Nanobody against ComJ: substitutions at the CDR2 and CDR3 interface

The target is the competence protein ComJ from Pseudomonadota.

Target sequence: MTETILVSYNQMCVFDGALDEPFNDWTDEHVRQGFAWRPGSVSFGMVENTETAVVIETTNTVEPDPAAFRVIAVPFTVPAHGSVVVGSIGDEREIEIDAGIYRLTFELGSKDKRPWCRISFVADPNPQPQIIRADSEITKRDALLMSATPAA

Starting nanobody, numbered sequentially like the target: QVQLQESGGGLVQPGGSLTLSCAASGYTFSKYAMGWFRQAPGKENEGVAAIRPISGKTTYADSVKGRFTISRDNAKDTVYLRMNSLKPEDTAIYYCASSKNAFILFLPPDYWGQGTQVTVSS

Backbone model:
Amino acid sequence: MTETILVSYNQMCVFDGALDEPFNDWTDEHVRQGFAWRPGSVSFGMVENTETAVVIETTNTVEPDPAAFRVIAVPFTVPAHGSVVVGSIGDEREIEIDAGIYRLTFELGSKDKRPWCRISFVADPNPQPQIIRADSEITKRDALLMSATPAA
Amino acid sequence: QVQLQESGGGLVQPGGSLTLSCAASGYTFSKYAMGWFRQAPGKENEGVAAIRPISGKTTYADSVKGRFTISRDNAKDTVYLRMNSLKPEDTAIYYCASSKNAFILFLPPDYWGQGTQVTVSS
């Protein structure tokens, strides 16, 4: 599905809608790796606060778009009620995704000087976090910080 | 054209109960968050209750928690507000609202109903 979401605070987020405090407090390490992650909530760094085309899909495999300049995979468990929230602060969509354990892949690109992103859910019983493609604003690294403090 | 039509308003004594309904048409109701707002004479419009389209997660203003219940029936394209233990300060025009943005109570919704009057008076 395709949504238009107004990005705020340079982030696009995916979270369990049952969380009371669904956003994450960013540390310098989170900024360098391009995301802040904890169980039930991930925030991905964006490059511009603007209306952004967001593709959200469930698929069997992900072949990263050659035009994406950043690609990050993280584990994400969709809760039993079968939905996630995708969006930014103040602009959110509840999306139907079957409950389960997923490898969530985030792609960030630009077309005609406008950012776009794609968020892909692939069922995976043992998803591993990975920076698949880095750009000049993040650092590709093997050791990723897989915890975050909820933002108030 | 999107239409939201409220019904069920009226006069009720303090401590009484009332259920509002809002029938939606002209769009895919099951993909939209629904909310109730109210505006008392001389006061700002305030969010009262909201319900998400899929999970059904609800949110309430502090002033109505424990007294009001929002619910939705996606098969009937209808949202409800059950109001119990009504007080004179609940007197207002109540509006149904709809938004694809689940953060509906704190930002302008996409669509508004025309409103239904609720009056709580002895």

Every structure and every binding outcome described here is computed; none has been measured.

1. What F103Y and L107R do together, basically, is boost binding, according to the prediction. Both positions are in CDR3. In the parent sequence (the best version so far), Phe103 rests against target Gly90. Tyr103 keeps that contact, reaches target Glu92 as well, and hydrogen-bonds to it. Position 107 makes only slight contact with Gly90, whether it holds Leu or Arg. Elsewhere, binder Lys57 gains a salt bridge with target Asp20, while Arg52 loses its hydrogen bond to the backbone of target Gly17. A likely reason for the gain is that tyrosine stays aromatic but adds a hydroxyl, which suits a site with a glutamate beside a glycine. The two substitutions are not separated, so the credit is shared. Both carry forward into the parent sequence.

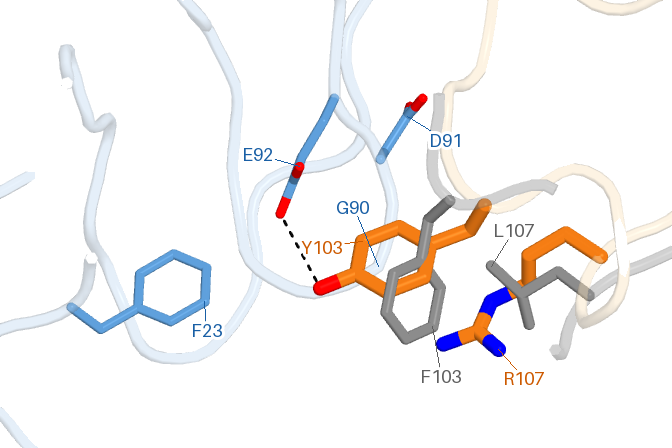
F103Y and L107R near target Phe23, Gly90, Asp91 and Glu92, with the old side chains in gray, the new ones in orange and the target's residues in blue. Here and below, any dashes link polar atoms that lie close in one sampled model; the text goes by what most predictions agree on, which may be fewer bonds.

2. If this binder is edited by P53A and S55D, both in CDR2, it will bind the target far less strongly, the model predicts. In the parent sequence, Pro53 lies against target Glu94, and Ser55 holds the same glutamate twice, through a backbone hydrogen bond and through its side chain. For this mutant the model gives no binding arrangement it can trust, so there are no new contacts to read. One plausible cause is charge: Asp55 would put a negative side chain where Ser55 meets a negative glutamate. P53A also removes some nonpolar surface, and its share is unknown. The parent sequence stays as it was.

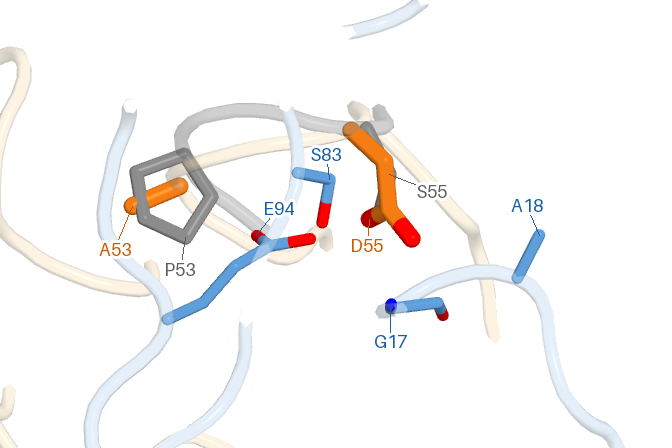
P53A and S55D, laid onto the earlier design's pose, near target Gly17, Ala18, Ser83 and Glu94.

3. I54G with A102V, compared with the parent sequence, is predicted to reduce affinity for the target. Ile54, in CDR2, covers target Ser83, Glu94, Ile95 and Glu96, and its backbone hydrogen-bonds to Glu94. Gly54 keeps the backbone bond but loses all the side-chain cover. In CDR3, Val102 keeps the backbone pairing that Ala102 has with target Glu92, and touches Glu94 too. Around them, Arg52 moves its salt bridge from Glu92 to Glu94, and Ser55 adds a backbone hydrogen bond to Ser83. The lost nonpolar surface at position 54 probably outweighs these small gains, though the pair was only tested together. Neither substitution is kept.

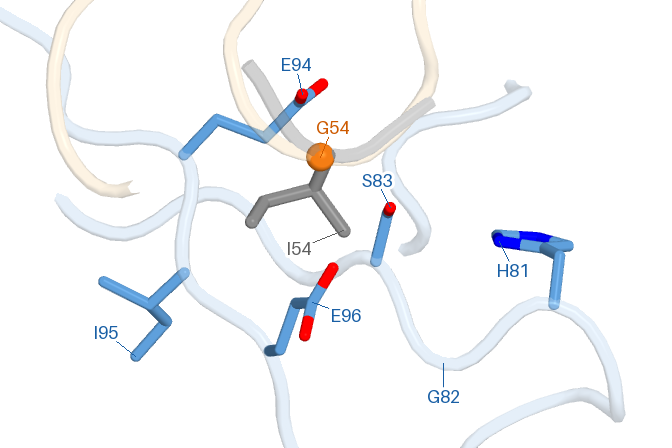
I54G near target His81, Gly82, Ser83, Glu94, Ile95 and Glu96.

4. Checked S55D and A102N in silico; the pair looks like a severe binder downgrade. S55D returns here with a different partner. Ser55 again starts with its two hydrogen bonds to target Glu94, and Ala102 with its backbone pairing and close contact at target Glu92. The model cannot settle on a reliable complex for the mutant, so what replaces those contacts is unknown. An acid at position 55 probably meets repulsion from Glu94, which would fit both mutants that carry it. A102N could also contribute, since it swaps a small nonpolar side chain for a larger polar one. The parent sequence is unchanged.

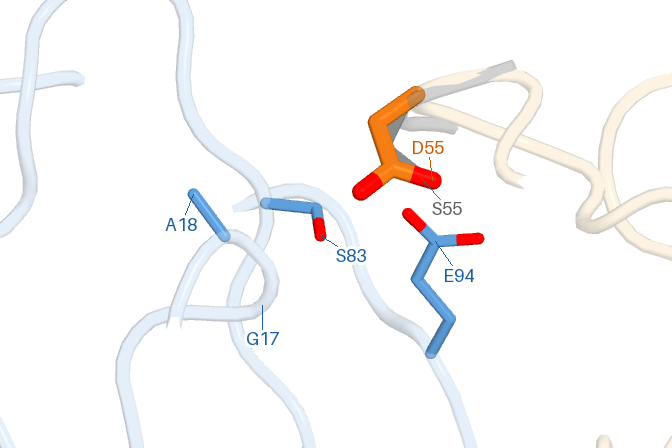
S55D near target Gly17, Ala18, Ser83 and Glu94.

5. What N101T and A102Y do, basically, is sharply reduce binding, by the model's estimate. These are neighbors in CDR3. The side chain of Asn101 hydrogen-bonds to the backbone of target Gly90 and Glu92 and sits against Asp91, while Ala102 pairs backbone to backbone with Glu92. Once both are replaced, no dependable pose emerges. Threonine lacks asparagine's amide, and tyrosine is far bulkier than alanine, so either change could disturb this stretch; the result doesn't say which one does. Asn101 and Ala102 remain in the parent sequence.

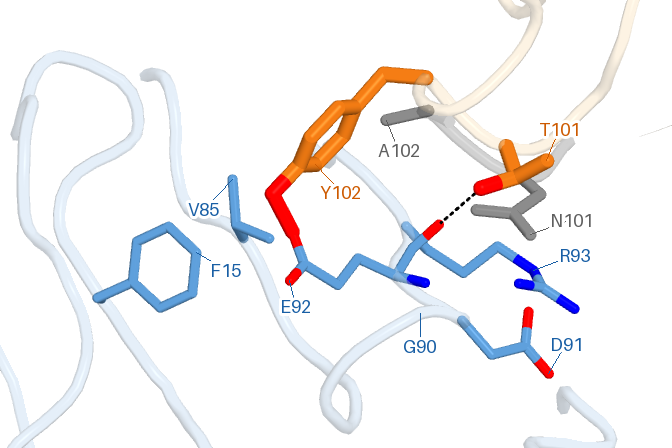
N101T and A102Y near target Phe15, Val85, Gly90, Asp91, Glu92 and Arg93.

6. If this binder is edited by I54S and S55N, it is expected to bind the target much less strongly. In the parent sequence, these CDR2 neighbors work side by side: Ile54 spreads over target Ser83, Glu94, Ile95 and Glu96, and Ser55 hydrogen-bonds to Glu94. The mutant's pose is too uncertain to show which contacts survive. Serine is smaller and more polar than isoleucine, so lost nonpolar cover is a reasonable suspect, but S55N changes the adjacent position at the same time. The parent sequence keeps Ile54 and Ser55.

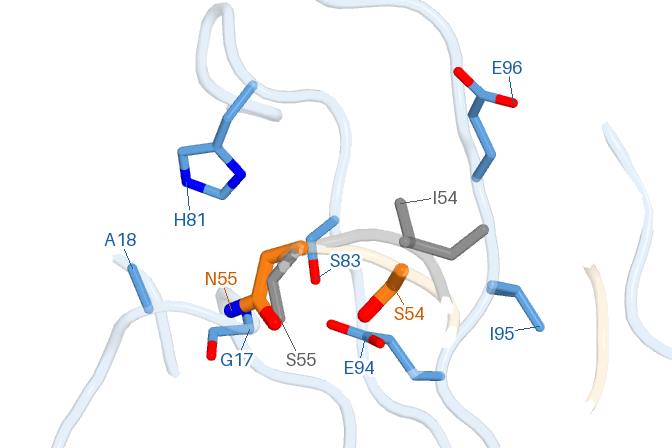
I54S and S55N, laid onto the earlier design's pose, near target Gly17, Ala18, His81, Ser83, Glu94, Ile95 and Glu96.

7. N101S with Y103R, compared with the parent sequence, is predicted to reduce affinity for the target. Ser101 only grazes target Asp91, Glu92 and Arg93, and the hydrogen bonds Asn101 makes to the backbone of Gly90 and Glu92 are gone. Arg103 trades tyrosine's hydrogen bond to Glu92 for a salt bridge, and gives up the contact with Gly90. Opposite charge does suit Glu92, but that new bridge apparently doesn't make up for what the pair loses. The drop can't be divided between the two positions. Asn101 and Tyr103 stay.

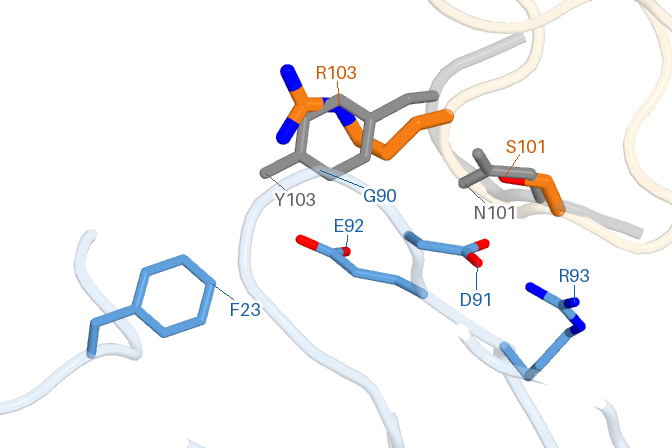
N101S and Y103R near target Phe23, Gly90, Asp91, Glu92 and Arg93.

8. Checked Y103W and R107V in silico; the pair looks like a binder upgrade. Trp103 keeps Tyr103's contacts with target Gly90 and Glu92 and its hydrogen bond to Glu92, and extends onto Ile89. Val107, like Arg107 before it, makes little contact with Gly90. Arg52 also regains its hydrogen bond to the backbone of Gly17. The larger aromatic side chain, still able to hydrogen-bond, probably helps by covering more of the target, though R107V changes alongside it. Trp103 and Val107 both join the parent sequence.

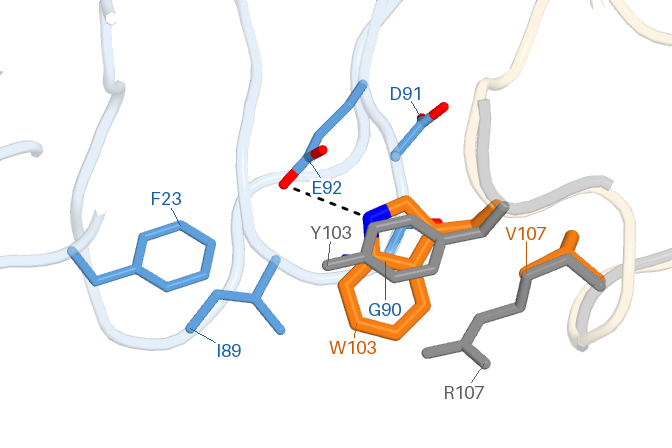
Y103W and R107V near target Phe23, Ile89, Gly90, Asp91 and Glu92.

9. What R52V and N101L do, basically, is greatly weaken binding, according to the prediction. Arg52, in CDR2, hydrogen-bonds to the backbone of target Gly17 and lies along Glu94. Asn101 hydrogen-bonds to the backbone of Gly90 and Glu92 and to Asp91. The mutant gives no trustworthy pose. Both new side chains are nonpolar and can't form side-chain hydrogen bonds, which probably matters at two positions that rely on them. The loss belongs to the pair, and the parent sequence is retained.

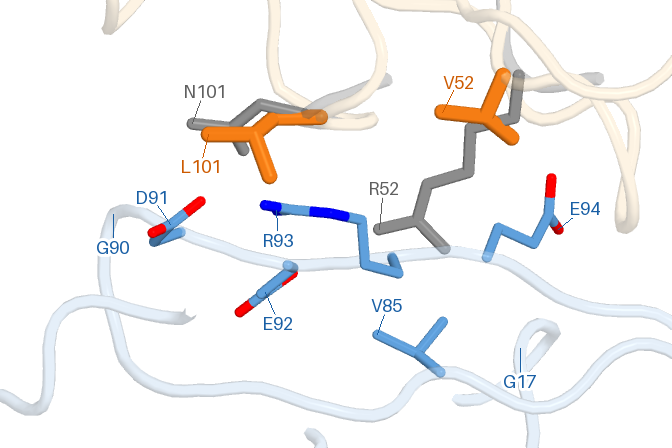
R52V and N101L, laid onto the earlier design's pose, near target Gly17, Val85, Gly90, Asp91, Glu92, Arg93 and Glu94.

10. If this binder is edited by K57P and K100S, it will bind the target far less strongly, the model suggests. Lys57, in CDR2, forms a salt bridge with target Asp20 and hydrogen-bonds to the backbone of Leu19. Lys100, in CDR3, forms a salt bridge with target Glu3 and rests against Arg93. Pro57 keeps only a slight touch on Gly17, and Ser100 only brushes Glu92 and Arg93. Two positive charges facing acids disappear at once, a likely reason for the large drop. Both lysines stay in the parent sequence.

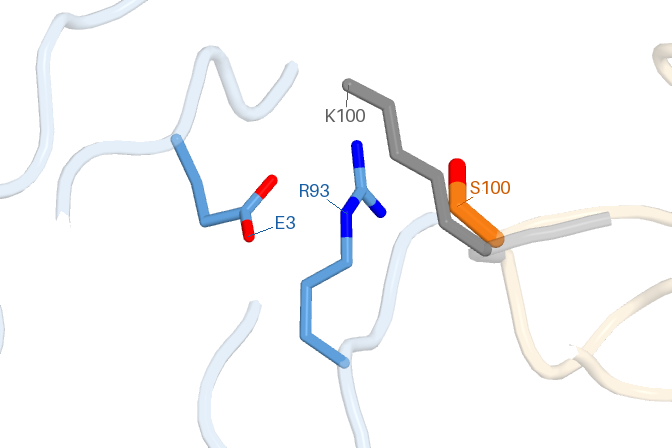
K100S near target Glu3 and Arg93.

11. S55Y with N101Q, compared with the parent sequence, is predicted to reduce affinity for the target by a wide margin. Gln101 reproduces every listed contact of Asn101. Tyr55 keeps the backbone hydrogen bond to target Glu94 and gains contact with Gly17, Ala18 and His81, but loses the side-chain hydrogen bond to Glu94. Arg52 also lets go of the Gly17 backbone, and Trp103 of Ile89. The bulk of Tyr55 may disturb these neighbors, although without N101Q tested alone that stays a suspicion. The parent sequence is not changed.

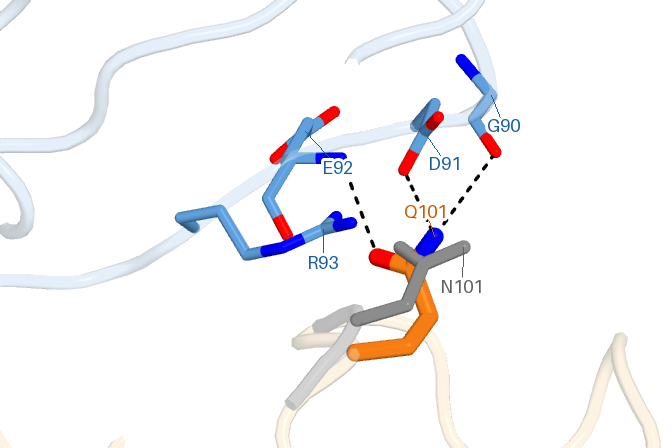
N101Q near target Gly90, Asp91, Glu92 and Arg93.

12. Checked P53T and K57E in silico; the pair looks like a major binder downgrade. Thr53 replaces proline's contact with target Glu94 by a backbone hydrogen bond to the same residue. Glu57 merely skims Gly17 and Ala18, so the salt bridge with Asp20 and the bond to Leu19's backbone are lost. Ser55 picks up contact with Ala18, while Lys100 comes away from Arg93. Reversing the charge near an aspartate is probably harmful, but P53T may add to the loss. Pro53 and Lys57 are kept.

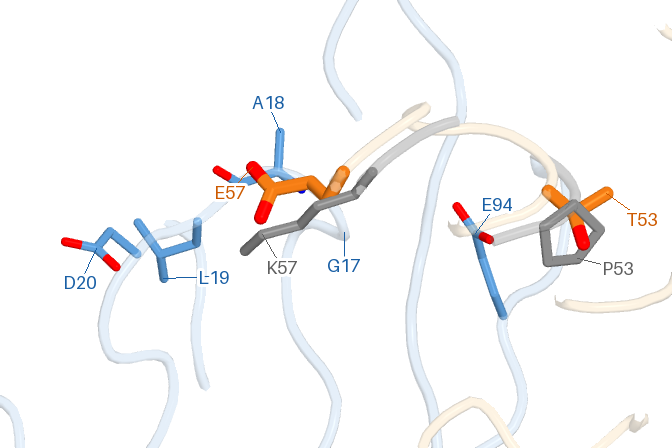
P53T and K57E near target Gly17, Ala18, Leu19, Asp20 and Glu94.

13. What W103P and V107I do, basically, is cut binding heavily, by the model's estimate. Pro103 still touches target Gly90 and Glu92, but loses the hydrogen bond to Glu92 and the contact with Ile89. Ile107 sits more firmly against Gly90 than Val107 does. Nearby, Lys100 loses contact with Arg93 and Ala102 with Glu92's side. Proline is neither aromatic nor able to hydrogen-bond through its side chain, so it is probably a poor stand-in for tryptophan. V107I can't be ruled out as a contributor. The parent sequence holds.

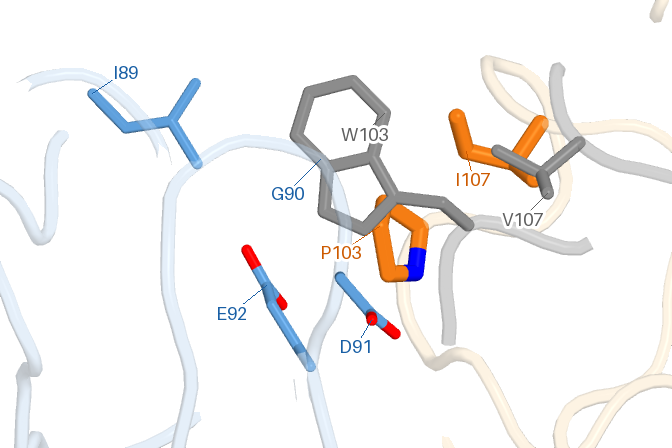
W103P and V107I near target Ile89, Gly90, Asp91 and Glu92.

14. If this binder is edited by I54S and W103Y, it is expected to bind the target far less strongly. Ser54 keeps the backbone hydrogen bond to target Glu94 but touches only that residue, leaving Ser83, Ile95 and Glu96 uncovered. Tyr103 meets only Gly90, without the bond to Glu92 that tyrosine makes in the first mutant. Less nonpolar and aromatic surface at two positions is the probable cause, in shares unknown. Ile54 and Trp103 remain.

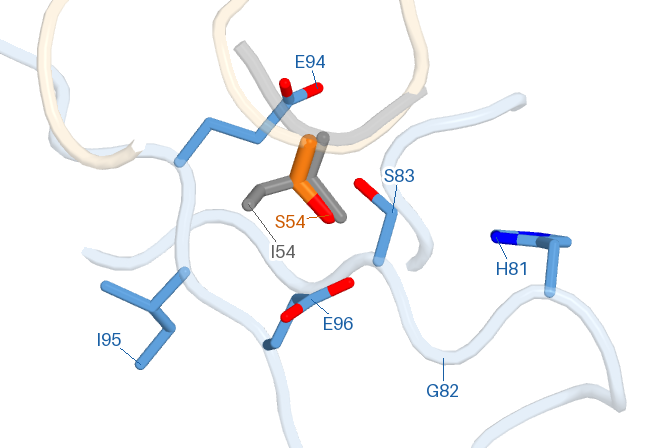
I54S near target His81, Gly82, Ser83, Glu94, Ile95 and Glu96.

15. S55V with W103Y, compared with the parent sequence, is predicted to reduce affinity for the target substantially. Val55 keeps the backbone hydrogen bond to target Glu94 and gains contact with His81, but can't replace serine's side-chain hydrogen bond. Tyr103 holds Gly90 and Glu92, hydrogen bond included, and loses Ile89. Arg52 again drops the backbone of Gly17. The missing polar group at position 55 and the smaller aromatic at 103 both plausibly matter. Neither substitution is adopted.

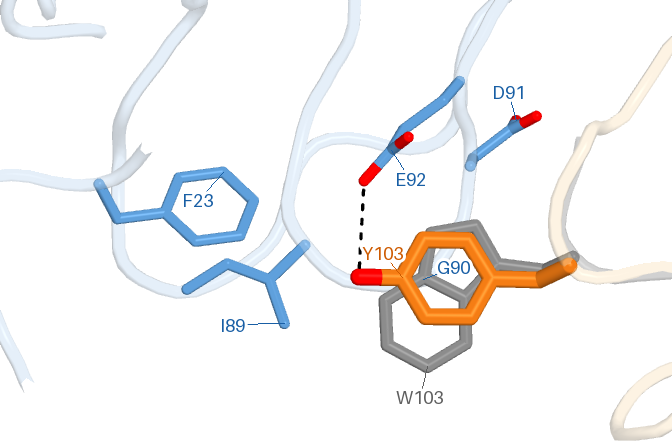
W103Y near target Phe23, Ile89, Gly90, Asp91 and Glu92.

The best design overall is therefore the mutant from paragraph 8, which differs from the starting nanobody by F103W and L107V. It is predicted to bind far more strongly than the start, with moderate confidence in the modelled interface.

Final sequence: QVQLQESGGGLVQPGGSLTLSCAASGYTFSKYAMGWFRQAPGKENEGVAAIRPISGKTTYADSVKGRFTISRDNAKDTVYLRMNSLKPEDTAIYYCASSKNAWILFVPPDYWGQGTQVTVSS

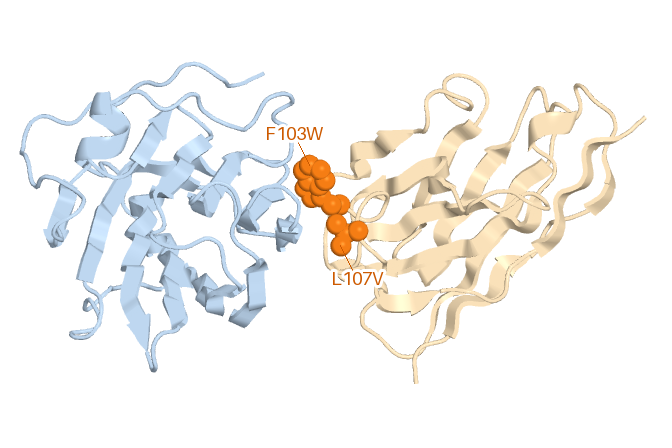
The whole final complex, with the target in pale blue, the binder in pale orange and the side chains that differ from the start as orange spheres.

For this target, the predictions favor a large aromatic side chain at position 103 that can also hydrogen-bond to target Glu92. Trp does best, Tyr is second, and Arg and Pro appear only in weaker mutants. Position 107 changes alongside 103 every time and makes little contact in the best design, so its own preference is open.

Much of the target's surface here is acidic, and the predictions favor keeping positive charge at Arg52, Lys57 and Lys100. Position 54 favors a nonpolar side chain with the reach of Ile; Gly and Ser leave the target less covered. Position 55 favors small, polar Ser, and every mutant with Asp, Asn, Tyr or Val there is predicted to be much weaker. At 101, Asn is favored for its side-chain hydrogen bonds; Gln keeps them in the model, so its failure may come from its partner. Pro53 and small Ala102 are also best left alone, on thinner evidence, since their replacements were never tested singly.

What to avoid, on these predictions, is an acid at 55 or 57, the loss of polar side chains at 52 or 101, and trimming the nonpolar surface at 54 or the aromatic at 103.